The surface this binder covers is mostly helical, a patch of leucines and threonines interspersed with histidines and arginines, with some loop residues alongside. It belongs to Stage II sporulation protein AA, the anti-sigma F factor antagonist, from Streptomycetaceae. The binder is a 113-residue nanobody.

Target sequence: MDLHEDGGLRIVRAEAELDWERSQAFAERIREAARADGARVVVDLSAAVFADSSTLHVLLEARRELADRGGRLVLAGPLGAGIRRLFDLTMTSGHFEFAADTAAARHALENGPPDHLAEREPRSPET

Starting nanobody: DVQLVESGGGLVQPGGSLRLSCAASESDISGDLMAWYRQGPGEQRELVAVILPDGGASYADSVKGRFTISRDNAKNMVYLLMSNLRPEDTAVYYCNRLLGGPWGQGTQVTVSS

Folding the sequences together gives this model.
Amino acid sequence: MDLHEDGGLRIVRAEAELDWERSQAFAERIREAARADGARVVVDLSAAVFADSSTLHVLLEARRELADRGGRLVLAGPLGAGIRRLFDLTMTSGHFEFAADTAAARHALENGPPDHLAEREPRSPET
Amino acid sequence: DVQLVESGGGLVQPGGSLRLSCAASESDISGDLMAWYRQGPGEQRELVAVILPDGGASYADSVKGRFTISRDNAKNMVYLLMSNLRPEDTAVYYCNRLLGGPWGQGTQVTVSS
């Protein structure tokens, strides 16, 4: 897990393979980043090649727990094909805020919720 | 292992409504992403609706505006309210954890004029 604070942001970098065991370690790193009320957490998915439903559970739980504490979660790309496919097959993209990369995620979190991020999200679901 | 039992299907005229139920036992599903799938005659099983633990929902384009997925975590239940049914909705409907394991027997929905 790469936990990195940058200007009041906390960045958690996903590893390339997020099988069940690594998704649990990943969940722990996100929980640590999310502990403070109002935490602003970026999950950097750019290195991730493979993930399964365990990863979706981890990300959705993180979103809910951050929202409950007044925080925010942004998923940073660029997303690999396997990760895009997971969101597509599960119809879950619409529940997350995406950014094209960590710099875009930082910008979004510095400027509030996200009318300018929808155009930059990789493979957003259409609504 | 979770055991999931679907019910509430039946024969209905076009434009009608049905409410499907999914009762879970052997495991608590309140923390899981849950989904309804369907399989029409000669077709592959397709994802219809997803519900998150907190109640957030997503739908296939073919059913948006007509179907509503919901859950009652205290009762370990998931539901699908189907409105304005069409002959194309004829299928066996299955409940499962999203990307989950074994399938139950499903519940048949038949929409015919």

Nothing here has been measured: the structures are predictions, and the binding outcomes are estimated from them. Residues are numbered sequentially along each chain, not by an antibody scheme. Mutations are always in the nanobody, and each mutant is compared with the parent sequence, the best design so far.

What does L99K do in CDR3, where the binder's Leu99 rests against the target's Ser53 and Thr90?

Result: It is expected to hurt badly, and no reliable pose emerges. Lysine probably brings a charge to a spot that offers nothing to balance it.

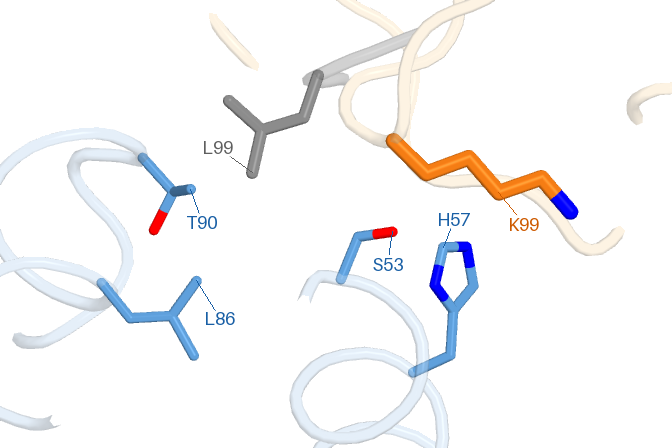
L99K overlaid on the parent's pose near target Ser53 and Thr90, with the old side chain gray, the new one orange and the target blue. These views use one predicted model apiece and draw its polar contacts as dashes; the discussion ignores those that don't recur across predictions.

What about L52P with D54N? In CDR2, Leu52 lies against the target's Leu60 and His95, and Asp54 forms a salt bridge with its Arg63.

Result: The mutant is far inferior by the score and cannot be placed with confidence. Proline constrains the backbone and asparagine removes a charge, so either could be responsible.

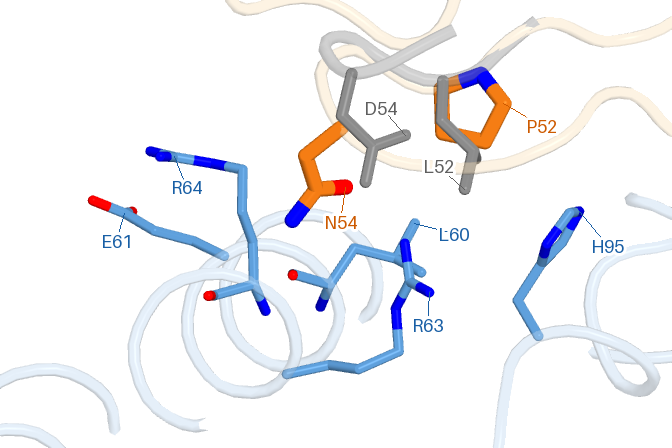
L52P and D54N overlaid on the parent's pose near target Leu60, Arg63 and His95.

How does D54M fare, putting methionine in place of the aspartate that pairs with target Arg63?

Result: It is expected to hurt a great deal, leaving the binding pose uncertain. Methionine cannot form a salt bridge, which suggests that the charge pair matters.

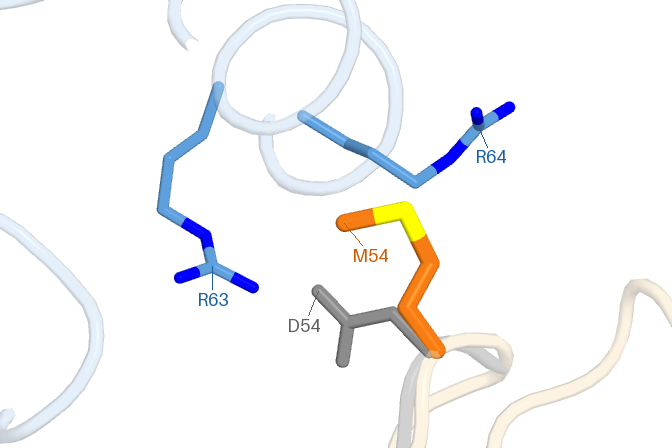
D54M overlaid on the parent's pose near target Arg63 and Arg64.

What happens with L98N, at a CDR3 leucine that leans on the target's Thr90?

Result: This mutant is inferior by the score, again without a dependable pose. Asparagine is close to leucine in size but polar, so nonpolar contact with the threonine's methyl group may be what is missing.

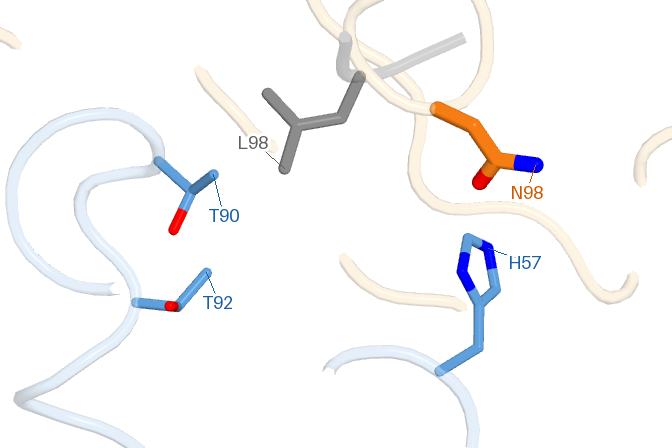
L98N overlaid on the parent's pose near target His57, Thr90 and Thr92.

And L99T, which puts threonine where leucine meets the target's Ser53 and Thr90?

Result: It is expected to hurt severely, and the model settles on no convincing pose. Lysine and threonine differ in length and charge, so the common problem is probably the loss of leucine's hydrophobic bulk.

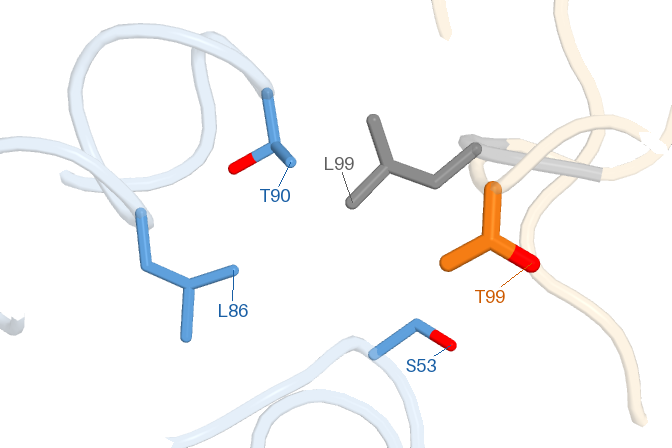
L99T overlaid on the parent's pose near target Ser53, Leu86 and Thr90.

What comes of A57Y with L98I? The binder's Ala57, in CDR2, only grazes target His95, while its Leu98 sits against target Thr90.

Result: The pair is expected to help, and this mutant becomes the parent sequence. Tyr57 makes a backbone hydrogen bond to His95, and Ile98 keeps the Thr90 contact. The added bond or a better fit of isoleucine could explain the gain, but neither mutation is tested alone.

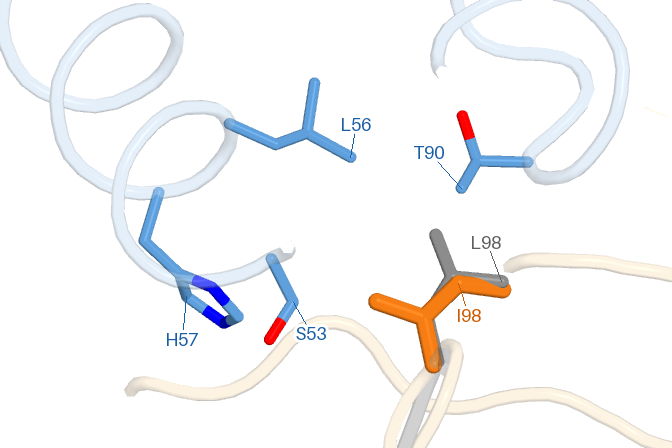
L98I near target Ser53, Leu56, His57 and Thr90, with the earlier binder overlaid on the mutant's pose.

What does L33F do in CDR1? In the current parent, Leu33 nestles against the target's Leu56, His57 and Leu60 and makes a backbone hydrogen bond to His57.

Result: It is inferior by the score. Phe33 touches the same three residues plus target Thr92, but the hydrogen bond disappears. Elsewhere, binder Pro53 meets target Leu60, and binder Tyr57 bonds to the backbone of target Ser124. Despite these additions, the ring may be too bulky to let the loop sit as before.

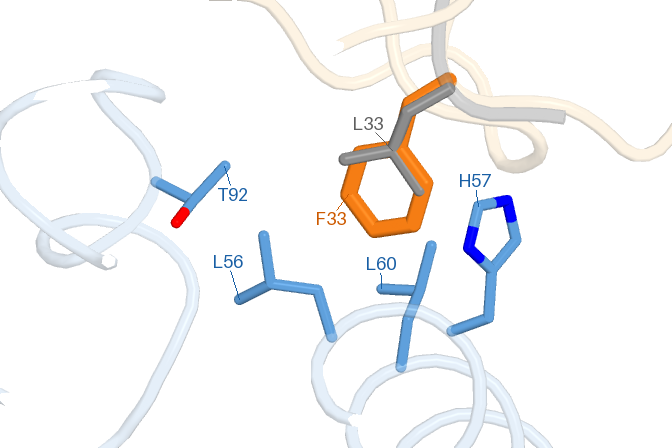
L33F beside target Leu56, His57, Leu60 and Thr92.

What about L33I, at that same leucine against target Leu56, His57 and Leu60?

Result: The mutant is superior by the score and takes over as the parent sequence. Ile33 keeps all three contacts and the backbone hydrogen bond, so the contacts alone do not explain the gain. Branching nearer the backbone may steady the loop or fit the helix more closely.

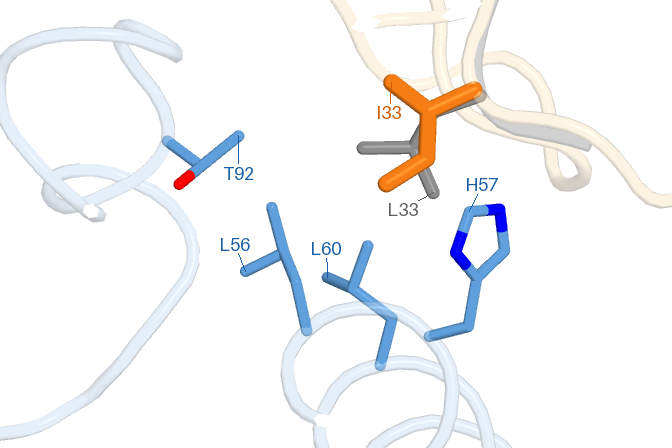
L33I beside target Leu56, His57, Leu60 and Thr92.

How do I33E and Y57P fare together? Ile33 holds the contacts just described, while binder Tyr57 has its backbone bond to target His95 and now also rests on target Glu121.

Result: They are expected to hurt considerably. Glu33 hydrogen-bonds to target His57 and still touches it and Leu60, but loses Leu56 and the backbone bond. Pro57 only brushes His95. A charge among leucines and a proline with no backbone NH are both plausible causes.

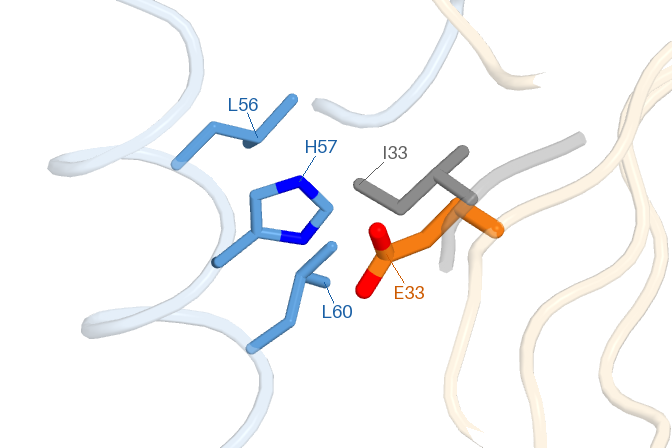
I33E beside target Leu56, His57 and Leu60.

What happens with S58T? The binder's Ser58, in CDR2, touches target Met91 and hydrogen-bonds both to its backbone and to target His95.

Result: The score is about level, and the parent stays. Thr58 preserves all these interactions, and binder Val50 now packs against Met91. The shared hydroxyl is probably what counts, with room to spare for a methyl group.

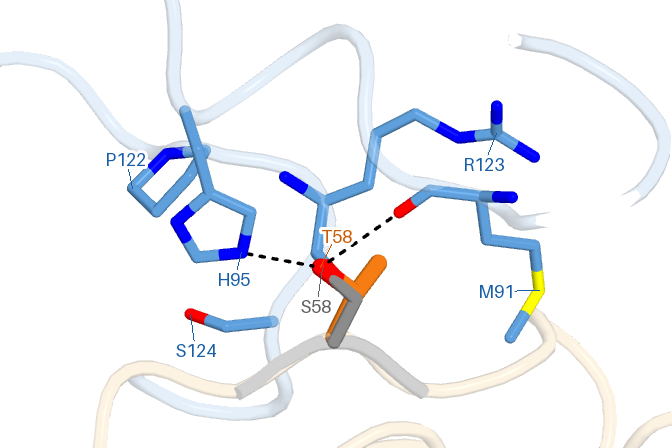
S58T beside target Met91, His95 and Pro122.

What do D32S and V50L do? Asp32 in CDR1 has only glancing contact with target His57, as does Val50 in CDR2 with target Thr90 and Met91.

Result: This mutant is much inferior by the score. Ser32 remains peripheral, Leu50 presses on target Met91 and Thr92, and binder Leu99 regains contact with target Ser53. The contacts offer no clear explanation, though crowding at position 50 or the lost charge at 32 could contribute.

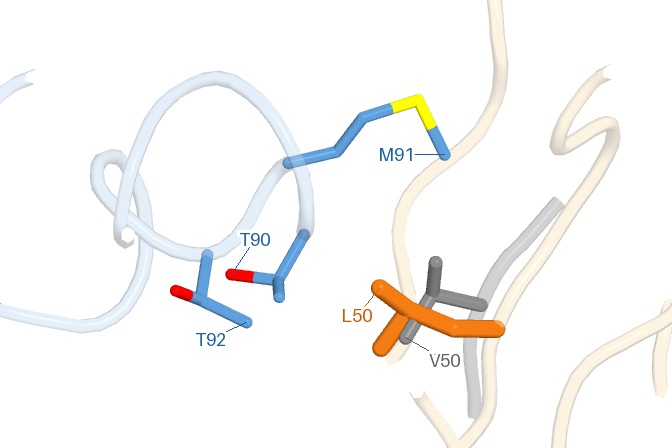
V50L beside target Thr90, Met91 and Thr92.

How does L52F fare, with an aromatic ring replacing the leucine against target Leu60 and His95?

Result: It is expected to hurt substantially, and no trustworthy pose is found. Phenylalanine is hydrophobic too, so the trouble is likely its size or flat shape.

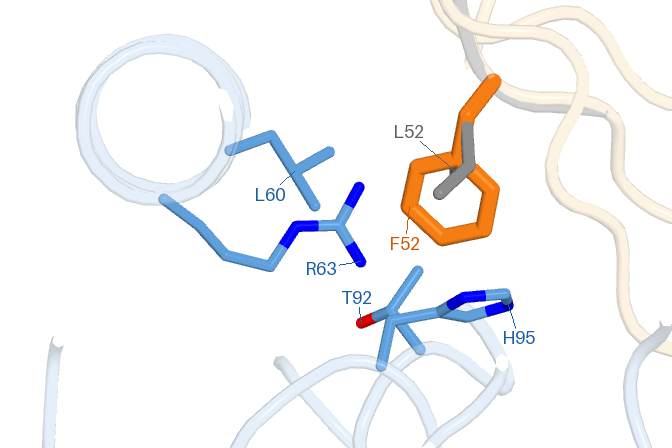
L52F overlaid on the parent's pose near target Leu60, Arg63, Thr92 and His95.

What about D32N with Y59L? The binder's Asp32 skims target His57, and its Tyr59, in CDR2, skims target Met91.

Result: The pair is expected to make little difference and is not kept. Both new residues stay marginal, while binder Val50 gains contact with Met91 and binder Tyr57 hydrogen-bonds to target Glu119. The charge at position 32 therefore seems dispensable.

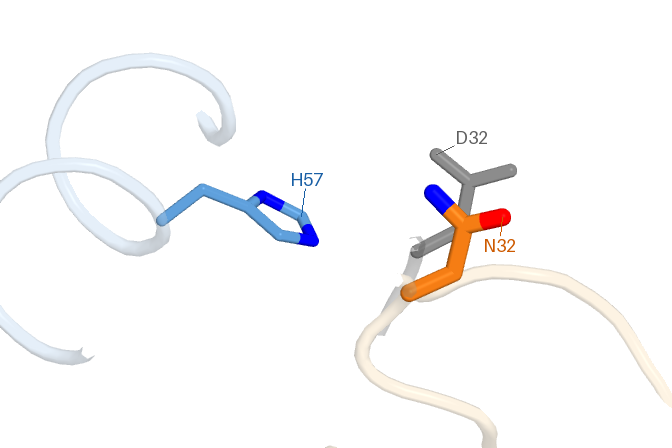
D32N beside target His57.

What comes of Y57D with Y59L? Binder Tyr57 has its backbone bond to target His95 and its contact with Glu121, while Tyr59 hardly reaches Met91.

Result: The two designs are roughly tied by the score, so the parent is retained. Asp57 keeps the backbone bond but loses Glu121, Leu59 stays at the fringe, and binder Val50 again meets Met91. The backbone at position 57 may matter more than the ring.

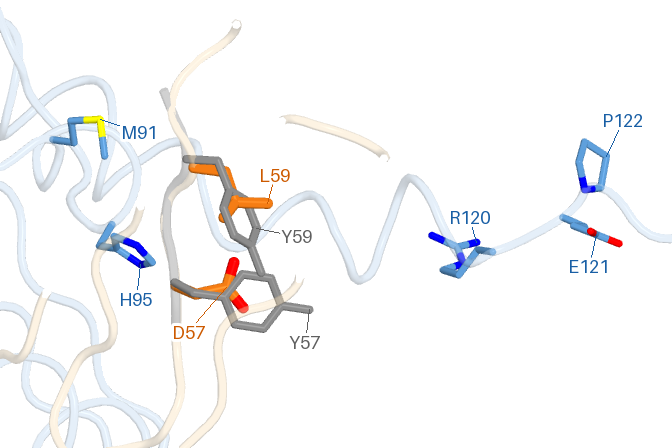
Y57D and Y59L beside target Met91, His95 and Glu121.

What does D54L do, placing leucine at the aspartate that forms the salt bridge to target Arg63?

Result: It is expected to hurt heavily, with no well-defined pose. Like methionine, leucine offers the arginine no counter-charge, and hydrophobic contact apparently cannot substitute.

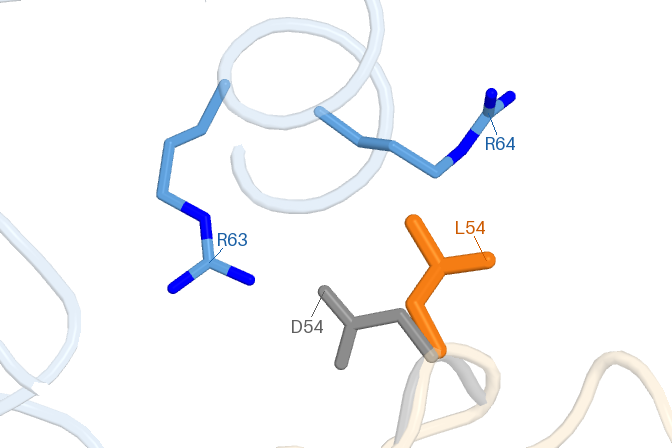
D54L overlaid on the parent's pose near target Arg63 and Arg64.

And D54G, which removes the side chain paired with target Arg63 altogether?

Result: The mutant is inferior by a wide margin, and its placement is uncertain. Glycine adds no bulk, so the lost carboxylate is a likelier common cause than crowding.

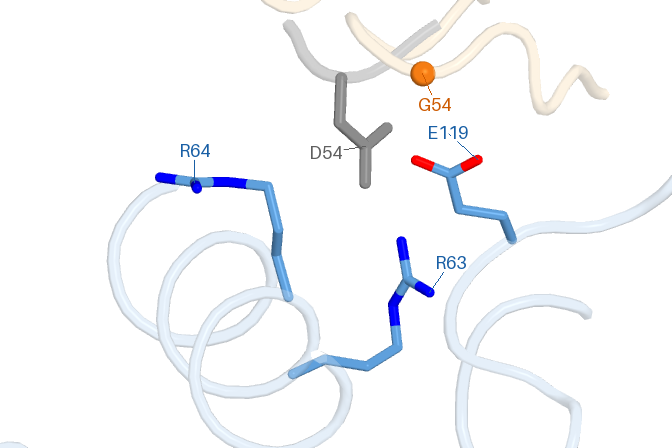
D54G near target Arg63, Arg64 and Glu119.

How do Y59I and I98L fare? Binder Tyr59 only brushes target Met91, and binder Ile98 rests on target Thr90.

Result: Together they are expected to hurt greatly. Ile59 remains marginal and Leu98 still touches Thr90, so the contacts leave the drop unexplained. The tolerance of leucine at 59 hints that isoleucine at 98 matters, but isoleucine at 59 could carry its own cost.

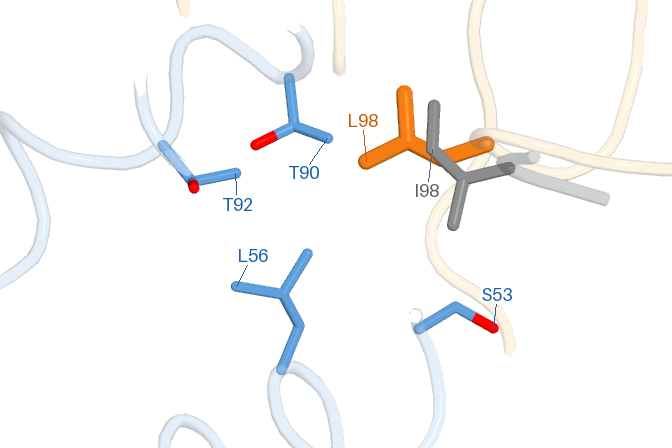
I98L beside target Ser53, Leu56, Thr90 and Thr92.

What happens with L52H, where the binder's leucine lies against target Leu60 and His95?

Result: It is far inferior by the score and yields no reliable pose. Histidine is both flat and polar, and together with phenylalanine it suggests that this site prefers a compact aliphatic side chain.

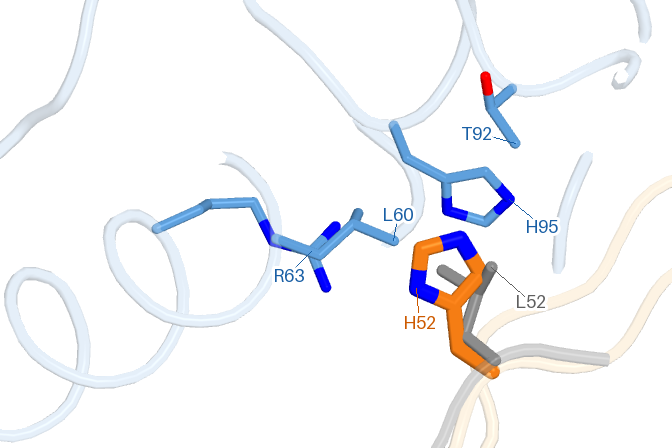
L52H overlaid on the parent's pose near target Leu60, Arg63, Thr92 and His95.

The best design overall carries L33I, A57Y and L98I. It is far superior to the start by the score, and its interface is predicted with confidence.

Final nanobody: DVQLVESGGGLVQPGGSLRLSCAASESDISGDIMAWYRQGPGEQRELVAVILPDGGYSYADSVKGRFTISRDNAKNMVYLLMSNLRPEDTAVYYCNRILGGPWGQGTQVTVSS

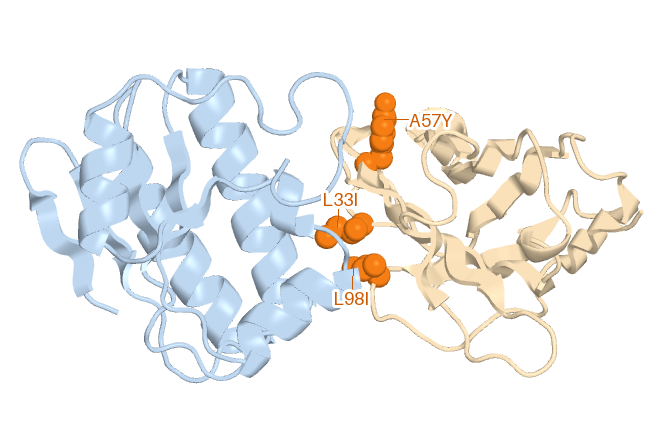
The final complex, with the target pale blue, the binder pale orange and the side chains that differ from the start as orange spheres.

For this target, the predictions favor aliphatic side chains of closely matched shape. They prefer isoleucine at binder position 33 against the target's Leu56, His57 and Leu60, and leucine at 52 against its Leu60 and His95. Target Thr90 is covered by binder Leu99 and by position 98, where isoleucine is the tentative choice. Framework Leu47 also rests on target Thr90 and Met91, though it is never varied.

Among polar contacts, the predictions favor Asp54 opposite target Arg63, serine or threonine at 58 to bond with target Met91 and His95, and a residue at 57 that keeps the backbone bond to His95. Positions 32 and 59 tolerate some substitutions. The changes to avoid are rings at 33 or 52, polar or charged residues at 98 or 99, and loss of the acid at 54. Glutamate at 33, proline at 52 or 57 and leucine at 50 are also suspect, though each appears only alongside another mutation.